Side-chain changes in a nanobody designed against an Actinomycetes anti-sigma factor

Target, an anti-sigma factor from Actinomycetes: MTEHSPAPADIQVVRIDELPTFEVTPGITGRLLPATDLIRAWAYDFAPGTRWPTTDHHVLEERYYVASGEIDDNGTTYPAGTYVVFSPGTSHRPGSTAGGRMIGLSDARDPGEPVTG

Starting nanobody (both chains numbered sequentially): QVQLVESGGGLVQPGGSLRLSCVASGFTFSPGTKIIVGWFRQAPGKEREGLSLINIDPVGTTSYSDSVKGRFTISRDNAKNTVYLQMNSLKPEDTAVYYCVAYRLTGDISTQYWGQGTQVTVSS

This is the structural model for those sequences.
């Protein structure tokens, strides 16, 4: 059993723009969103001309919503308002030519920890 | 198993200072890894509030919420696997349980590890 957060309150409300930020790589900013035993959530802001530093391989389901600008992913440009579902076993390395924000959700059972060896 | 243990909480008068520590076990903070550490707090009946984050890399970029900017300072000692929150000019509204969180980035998926919390009470 992997437990990585306290039990949540019944209703959790955050204003994303007021959350502290961290740098994923130069030009991509992340924010921690409330997570539950079922769902992890995150927000990433891409400055123009940026791309995720590595190819991400999805062990379990992931989804994201393009909240502003655009996200370039797997050869397609997704404008704001696009909702994407990635089944387990898929991969991508998202970026943004014009800049954009993605709000993502992933299965909380995804271990997220590197496998040794 | 990764665990984070907060310490340094307590009772302090308004205007006072406290320094919180977060000691990790089960993994090492290494500069240049995909580790971000931060502090959140939660007062009774209120939402959990994010306060500050620090990247565990050679640059060590920090950020702060507007509610604590200028009063709180996050810092690290990677050799001790410890992150600190220096809290100055404390106010009664800073009364809360303070949690350390570590965020390990694997691809675009984050794994969060939370400490048990340490109580800070600001009262006359």
């Amino acid at each position: 059993m992997t437990e990585h957060s306290p039990a949540p309150a019944d209703i959790q409300v955050v204003r994303i723009d007021e959350l502290p930020t961290f740098e994923v790589t130069p030009g991509i900013t992340g924010r921690l969103l409330p997570a539950t035993d079922l769902i992890r959530a995150w927000a990433y802001d891409f400055a123009p001309g940026t791309r995720w530093p590595t190819t991400d391989h999805h062990v379990l389901e992931e989804r994201y919503y393009v909240a502003s600008g655009e996200i370039d992913d797997n050869g397609t440009t997704y404008p704001a308002g696009t909702y994407v579902v990635f089944s387990p076993g898929t991969s991508h390395r998202p970026g943004s030519t014009a800049g954009g924000r993605m709000i993502g959700l992933s299965d909380a059972r995804d271990p997220g920890e590197p496998v040794t060896g | 198993q990764v665990q984070l243990v907060e310490s340094g909480g307590g009772l302090v008068q308004p205007g006072g200072s406290l320094r919180l520590s977060c000691v990790a076990s089960g993994f090492t903070f290494s500069p240049g890894t995909k580790i971000i550490v931060g502090w959140f707090r939660q007062a009774p009946g209120k939402e959990r509030e994010g306060l500050s984050l620090i990247n565990i890399d050679p640059v060590g970029t920090t950020s702060y919420s507007d509610s604590v900017k200028g009063r709180f300072t996050i810092s690290r000692d990677n050799a001790k696997n410890t992150v600190y929150l220096q809290m100055n000019s404390l106010k009664p509204e800073d009364t809360a349980v303070y949690y350390c969180v570590a965020y390990r980035l694997t691809g675009d998926i984050s794994t969060q590890y939370w400490g048990q919390g340490t109580q800070v009470t600001v009262s006359s």

All structures and outcomes below were computed, not measured.

1. The first round tested T106->I + S110->D in the binder's CDR3. T106 had packed against target G112 and hydrogen-bonded to its backbone, while S110 grazed target R40. The pair was predicted to weaken binding. The variant could not be placed reliably on the target, leaving the cause unclear.

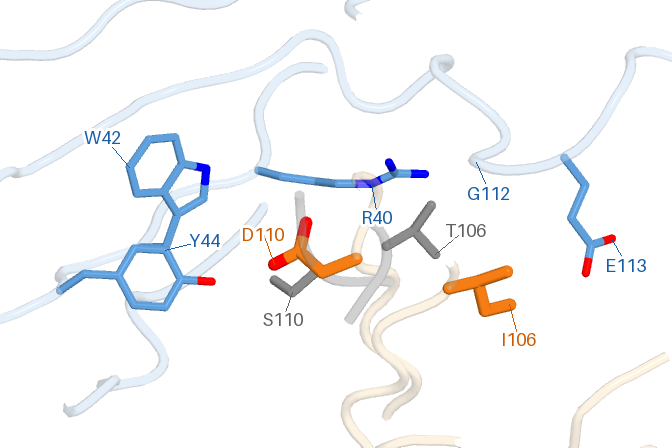
T106->I + S110->D near target R40 and G112, with old side chains gray, new ones orange and target residues blue. Here and below, any dashes link polar atoms that lie close in one sampled model; the description keeps to bonds found in a majority of the models.

2. G107->A + S110->K + Y113->E also altered CDR3. The G107 backbone had hydrogen-bonded to target W52, while S110 and Y113 brushed target R40 and E113, respectively. Put simply, this binder was expected to stick less tightly. Its modelled position was too uncertain to show why.

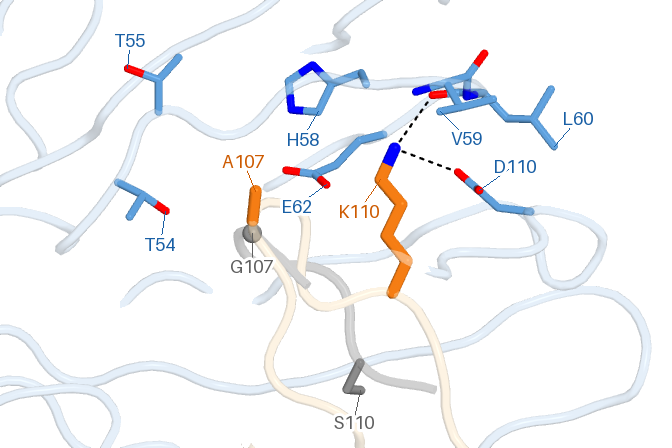
G107->A + S110->K with target T54, H58 and E62.

3. L53->F + N55->Y + R104->S spanned CDR2 and CDR3. L53 had rested on target P20, T21 and F22, N55 had hydrogen-bonded to the target E23 backbone, and R104 had formed a salt bridge with target E113. The predicted binding verdict was a worsening. No dependable complex emerged, and the starting design remained the parent sequence.

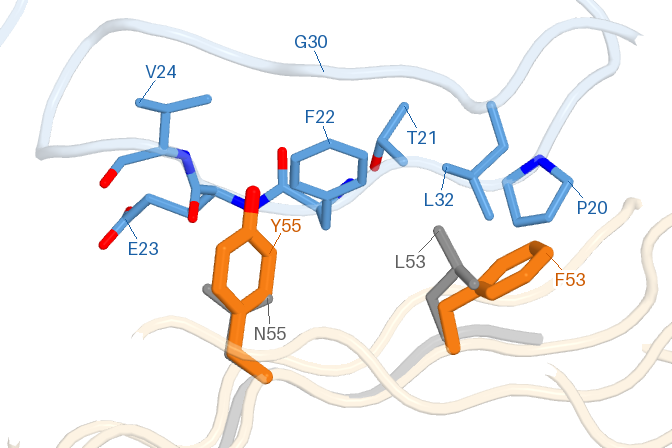
L53->F + N55->Y, overlaid on the earlier design's pose, beside target P20 to V24.

4. I36->V + D108->M followed. I36 in CDR1 had touched target F22. D108 had lain against target W42, Y44 and W52 and hydrogen-bonded to H92, close to the acidic D56 and E62. The variant was predicted to be the stronger binder and became the parent sequence. V36 still met F22, while M108 kept the backbone hydrogen bonds to target Y44 and D56 and reached P94 and M102. Methionine probably relieved charge repulsion and filled a largely hydrophobic pocket, although its effect was not isolated.

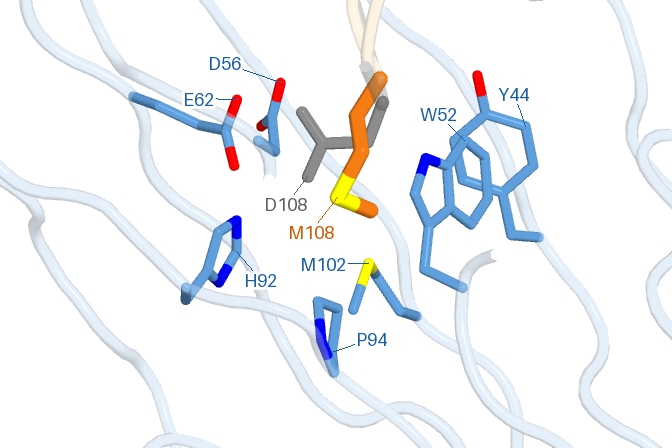
D108->M among target Y44, W52, D56, E62, P94 and M102.

5. In K34->I + Y103->F, K34 had touched target V24 and hydrogen-bonded to its backbone, and Y103 had contacted target F22 and L32. The pair was predicted to strengthen binding and was kept. I34 lost the hydrogen bond, but both new residues retained the packing. Less polar side chains may suit these hydrophobic partners.

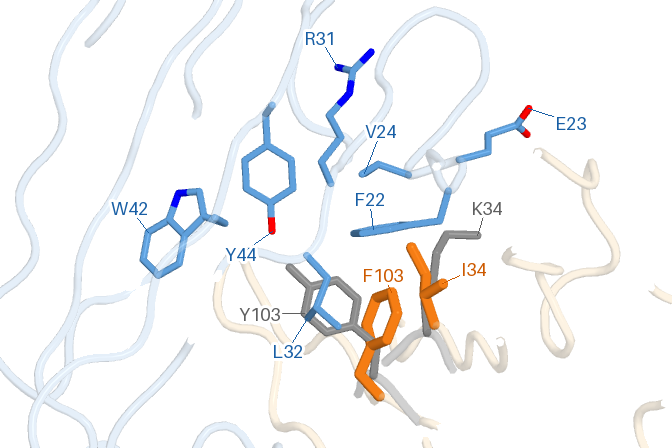
K34->I + Y103->F beside target F22, V24 and L32.

6. Next came F29->G + T106->V + T111->Y. F29 had made no lasting contact, T106 had touched target G112 and E113, and T111 had skimmed target R40. This binder was expected to stick more tightly, and all three changes were carried forward. G29 remained out of contact and V106 stayed on G112. Y111 packed against target R40, P111 and G112, hydrogen-bonding to R40 and the D110 and G112 backbones. Tyrosine's reach plausibly contributed to the joint gain.

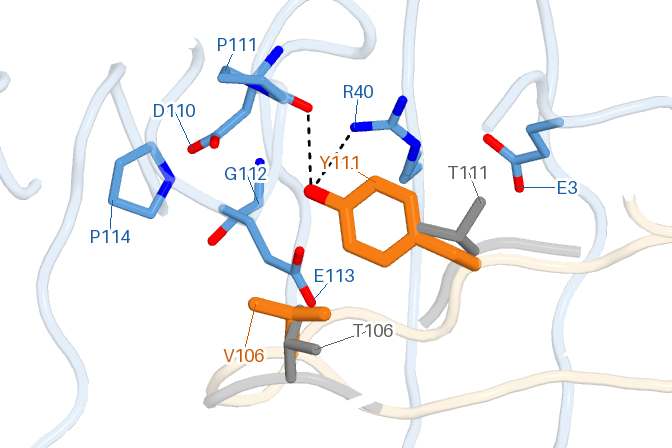
T106->V + T111->Y near target R40 and D110 to E113.

7. I34->M + N55->A replaced residues that had rested on target V24 and E23, respectively. The computed verdict was much worse binding. M34 added contact with target F22, but A55 lost both the packing and the backbone hydrogen bond at E23, which may have outweighed that addition.

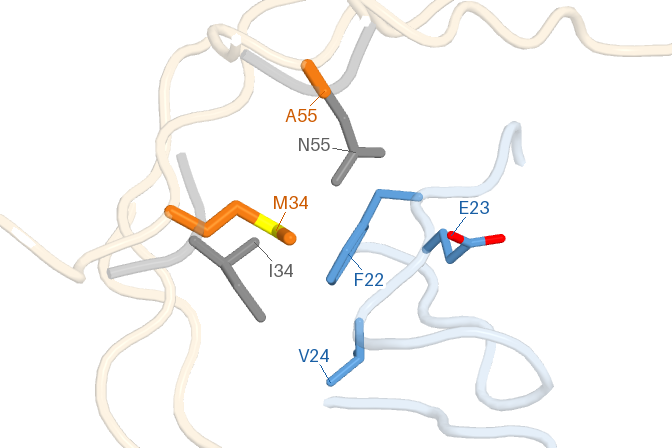
I34->M + N55->A beside target F22, E23 and V24.

8. N55->K + M108->D + Y111->S altered the residues engaging target E23, the W52 pocket and the R40 region. Against the parent sequence, the variant was predicted to bind far more weakly. K55 kept only its hydrogen bond, and S111 scarcely reached R40. D108 hydrogen-bonded to target H58 but lost the hydrophobic contacts and sat near target D56 and E62. Renewed repulsion and lost packing were likely causes.

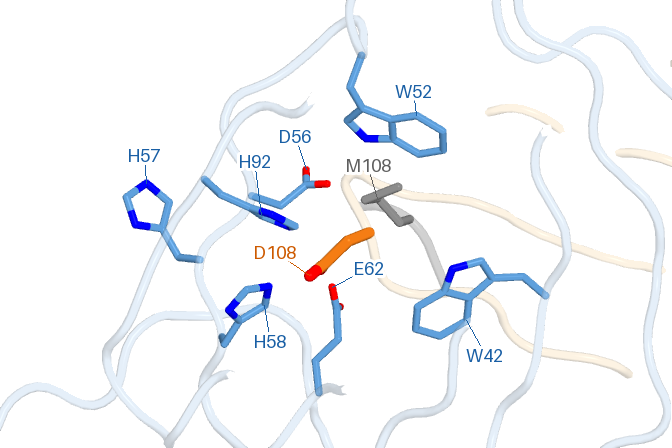
M108->D near target W52, D56, H58 and E62.

9. In L53->V + T61->N, L53 had covered target P20 to F22, and T61 had grazed target E23. The pair was predicted to weaken binding sharply. V53 kept the same partners and N61 gained a hydrogen bond to E23, so the contacts did not explain the loss.

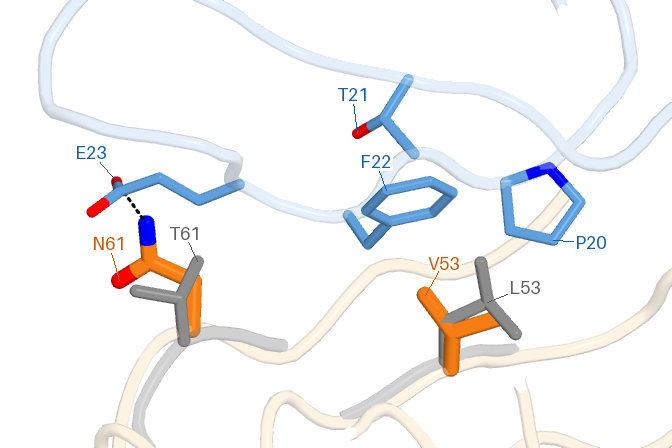
L53->V + T61->N along target P20 to E23.

10. N55->K + R104->L replaced the partners of target E23 and E113. Put simply, the modelled binder held on much less tightly. K55 still hydrogen-bonded to the E23 backbone but no longer packed there, and L104 only brushed target P114 and T116. Loss of the salt bridge probably contributed, as may a poorer fit at binder position 55.

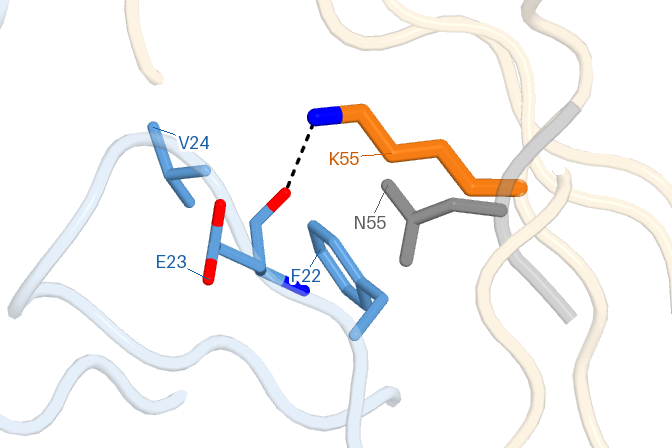
N55->K beside target F22, E23 and V24.

11. In T61->H + Q112->F, T61 had lightly touched target E23, while Q112 had contacted target L32 and A35 and hydrogen-bonded to the L33 backbone. Predicted binding was about steady, and the parent sequence was retained. H61 hydrogen-bonded to target T21 and packed against F22 and E23, whereas F112 kept only L32. Gains and losses may have cancelled.

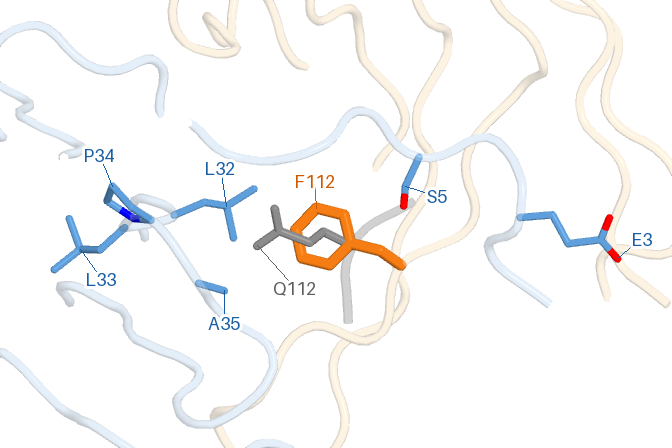
Q112->F near target L32 to A35.

12. R104->Y + Q112->N changed the residues that had engaged target E113 and the L32 to A35 loop. The variant was predicted to be much the weaker binder. Y104 found no stable partner, and the shorter N112 hydrogen-bonded to target E3 instead of that loop. Either loss could have mattered.

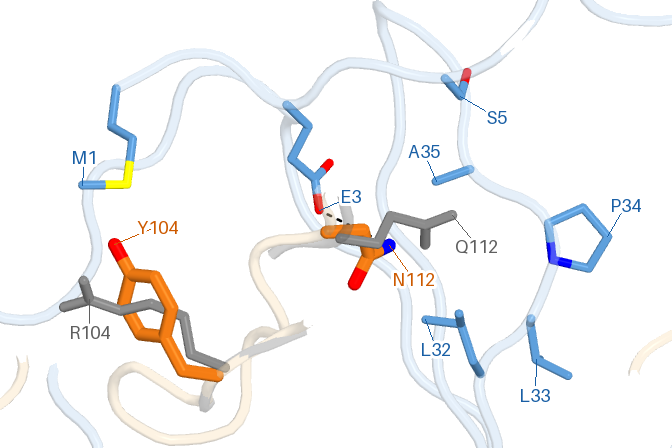
R104->Y + Q112->N with target E3 and L32 to A35.

13. In L105->F + I109->L, L105 had touched target F22 and W52, and I109 had touched target R40, W42, S106 and D110. The pair was predicted to weaken binding greatly. F105 traded W52 for target L32, L109 kept only D110, and binder F40 and V101 lost contact with L32. Shape, beyond hydrophobicity, seemed important here.

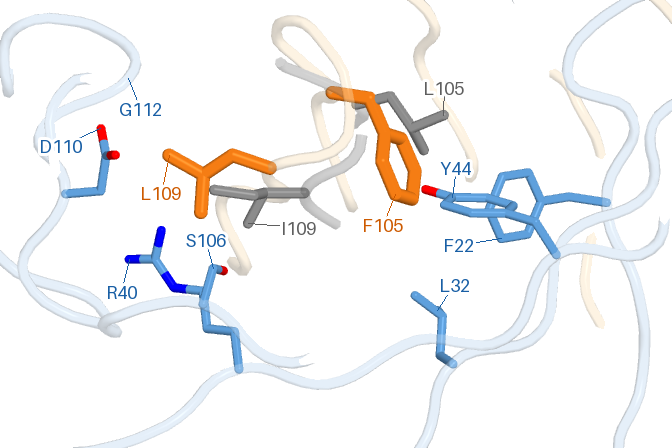
L105->F + I109->L among target F22, L32, R40 and D110.

14. F103->V + R104->F replaced a ring lying on target F22 and L32 and the partner of target E113. This binder was expected to stick less tightly. V103 kept both neighbours, but F104 made no lasting contact. The missing salt bridge was again a plausible cause.

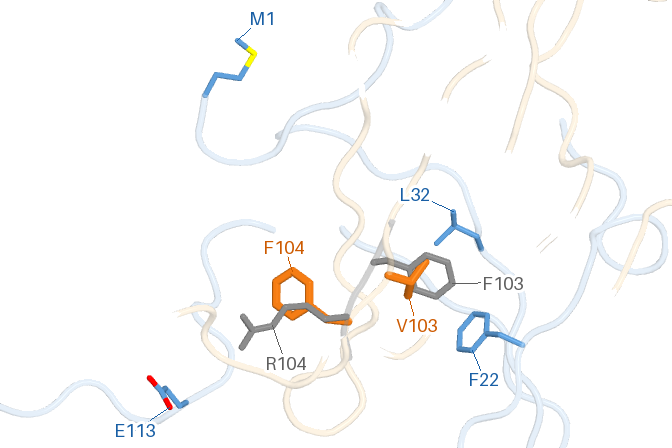
F103->V + R104->F with target F22, L32 and E113.

15. In I34->A + Y111->E, I34 had rested on target V24, and Y111 had linked target R40 with the D110 to G112 loop. The computed verdict was far worse binding. A34 merely grazed target E23, and E111 hardly met R40 despite their opposite charges. Lost packing and hydrogen bonds probably explained the decline.

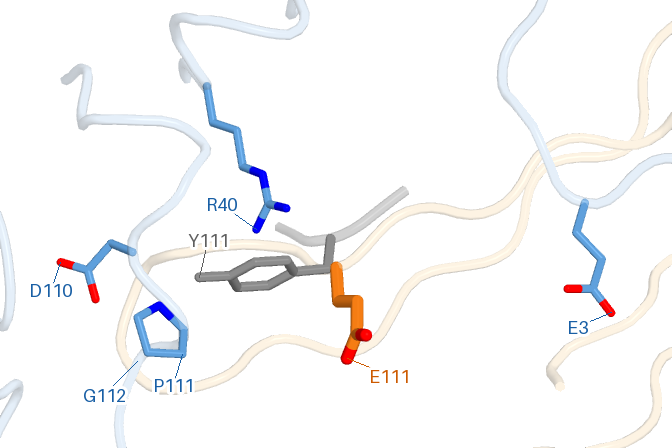
Y111->E near target R40, D110, P111 and G112.

The best design combined the changes of rounds 4, 5 and 6 and was predicted to bind far better than the start: QVQLVESGGGLVQPGGSLRLSCVASGFTGSPGTIIVVGWFRQAPGKEREGLSLINIDPVGTTSYSDSVKGRFTISRDNAKNTVYLQMNSLKPEDTAVYYCVAFRLVGMISYQYWGQGTQVTVSS

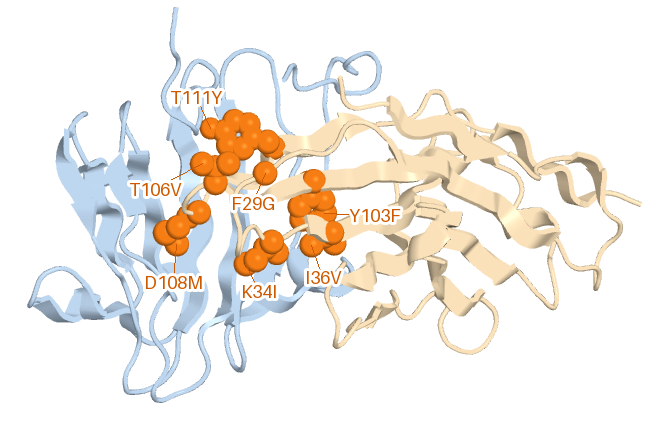
The final complex, with the target pale blue, the binder pale orange and side chains that differ from the start as orange spheres.

The predictions favored an interface led by CDR3, although no change was tested alone. Binder position 108 suited an uncharged, hydrophobic methionine in the pocket of target W42, Y44, W52, P94 and M102. Position 111 suited a tyrosine, able to pack and hydrogen-bond between target R40 and the D110 to G112 loop. Hydrophobic binder residues I34, V36, L53, F103 and L105 covered the target patch of F22, V24 and L32, with binder I109 against target R40 and W42.

Among polar residues, the predictions favored keeping binder N55 against target E23 and binder R104 paired with target E113, since every variant replacing either fared worse. They argued against an acid at binder position 108, a small or acidic residue at 111, and assuming that similar hydrophobic side chains were interchangeable at 53, 105 and 109.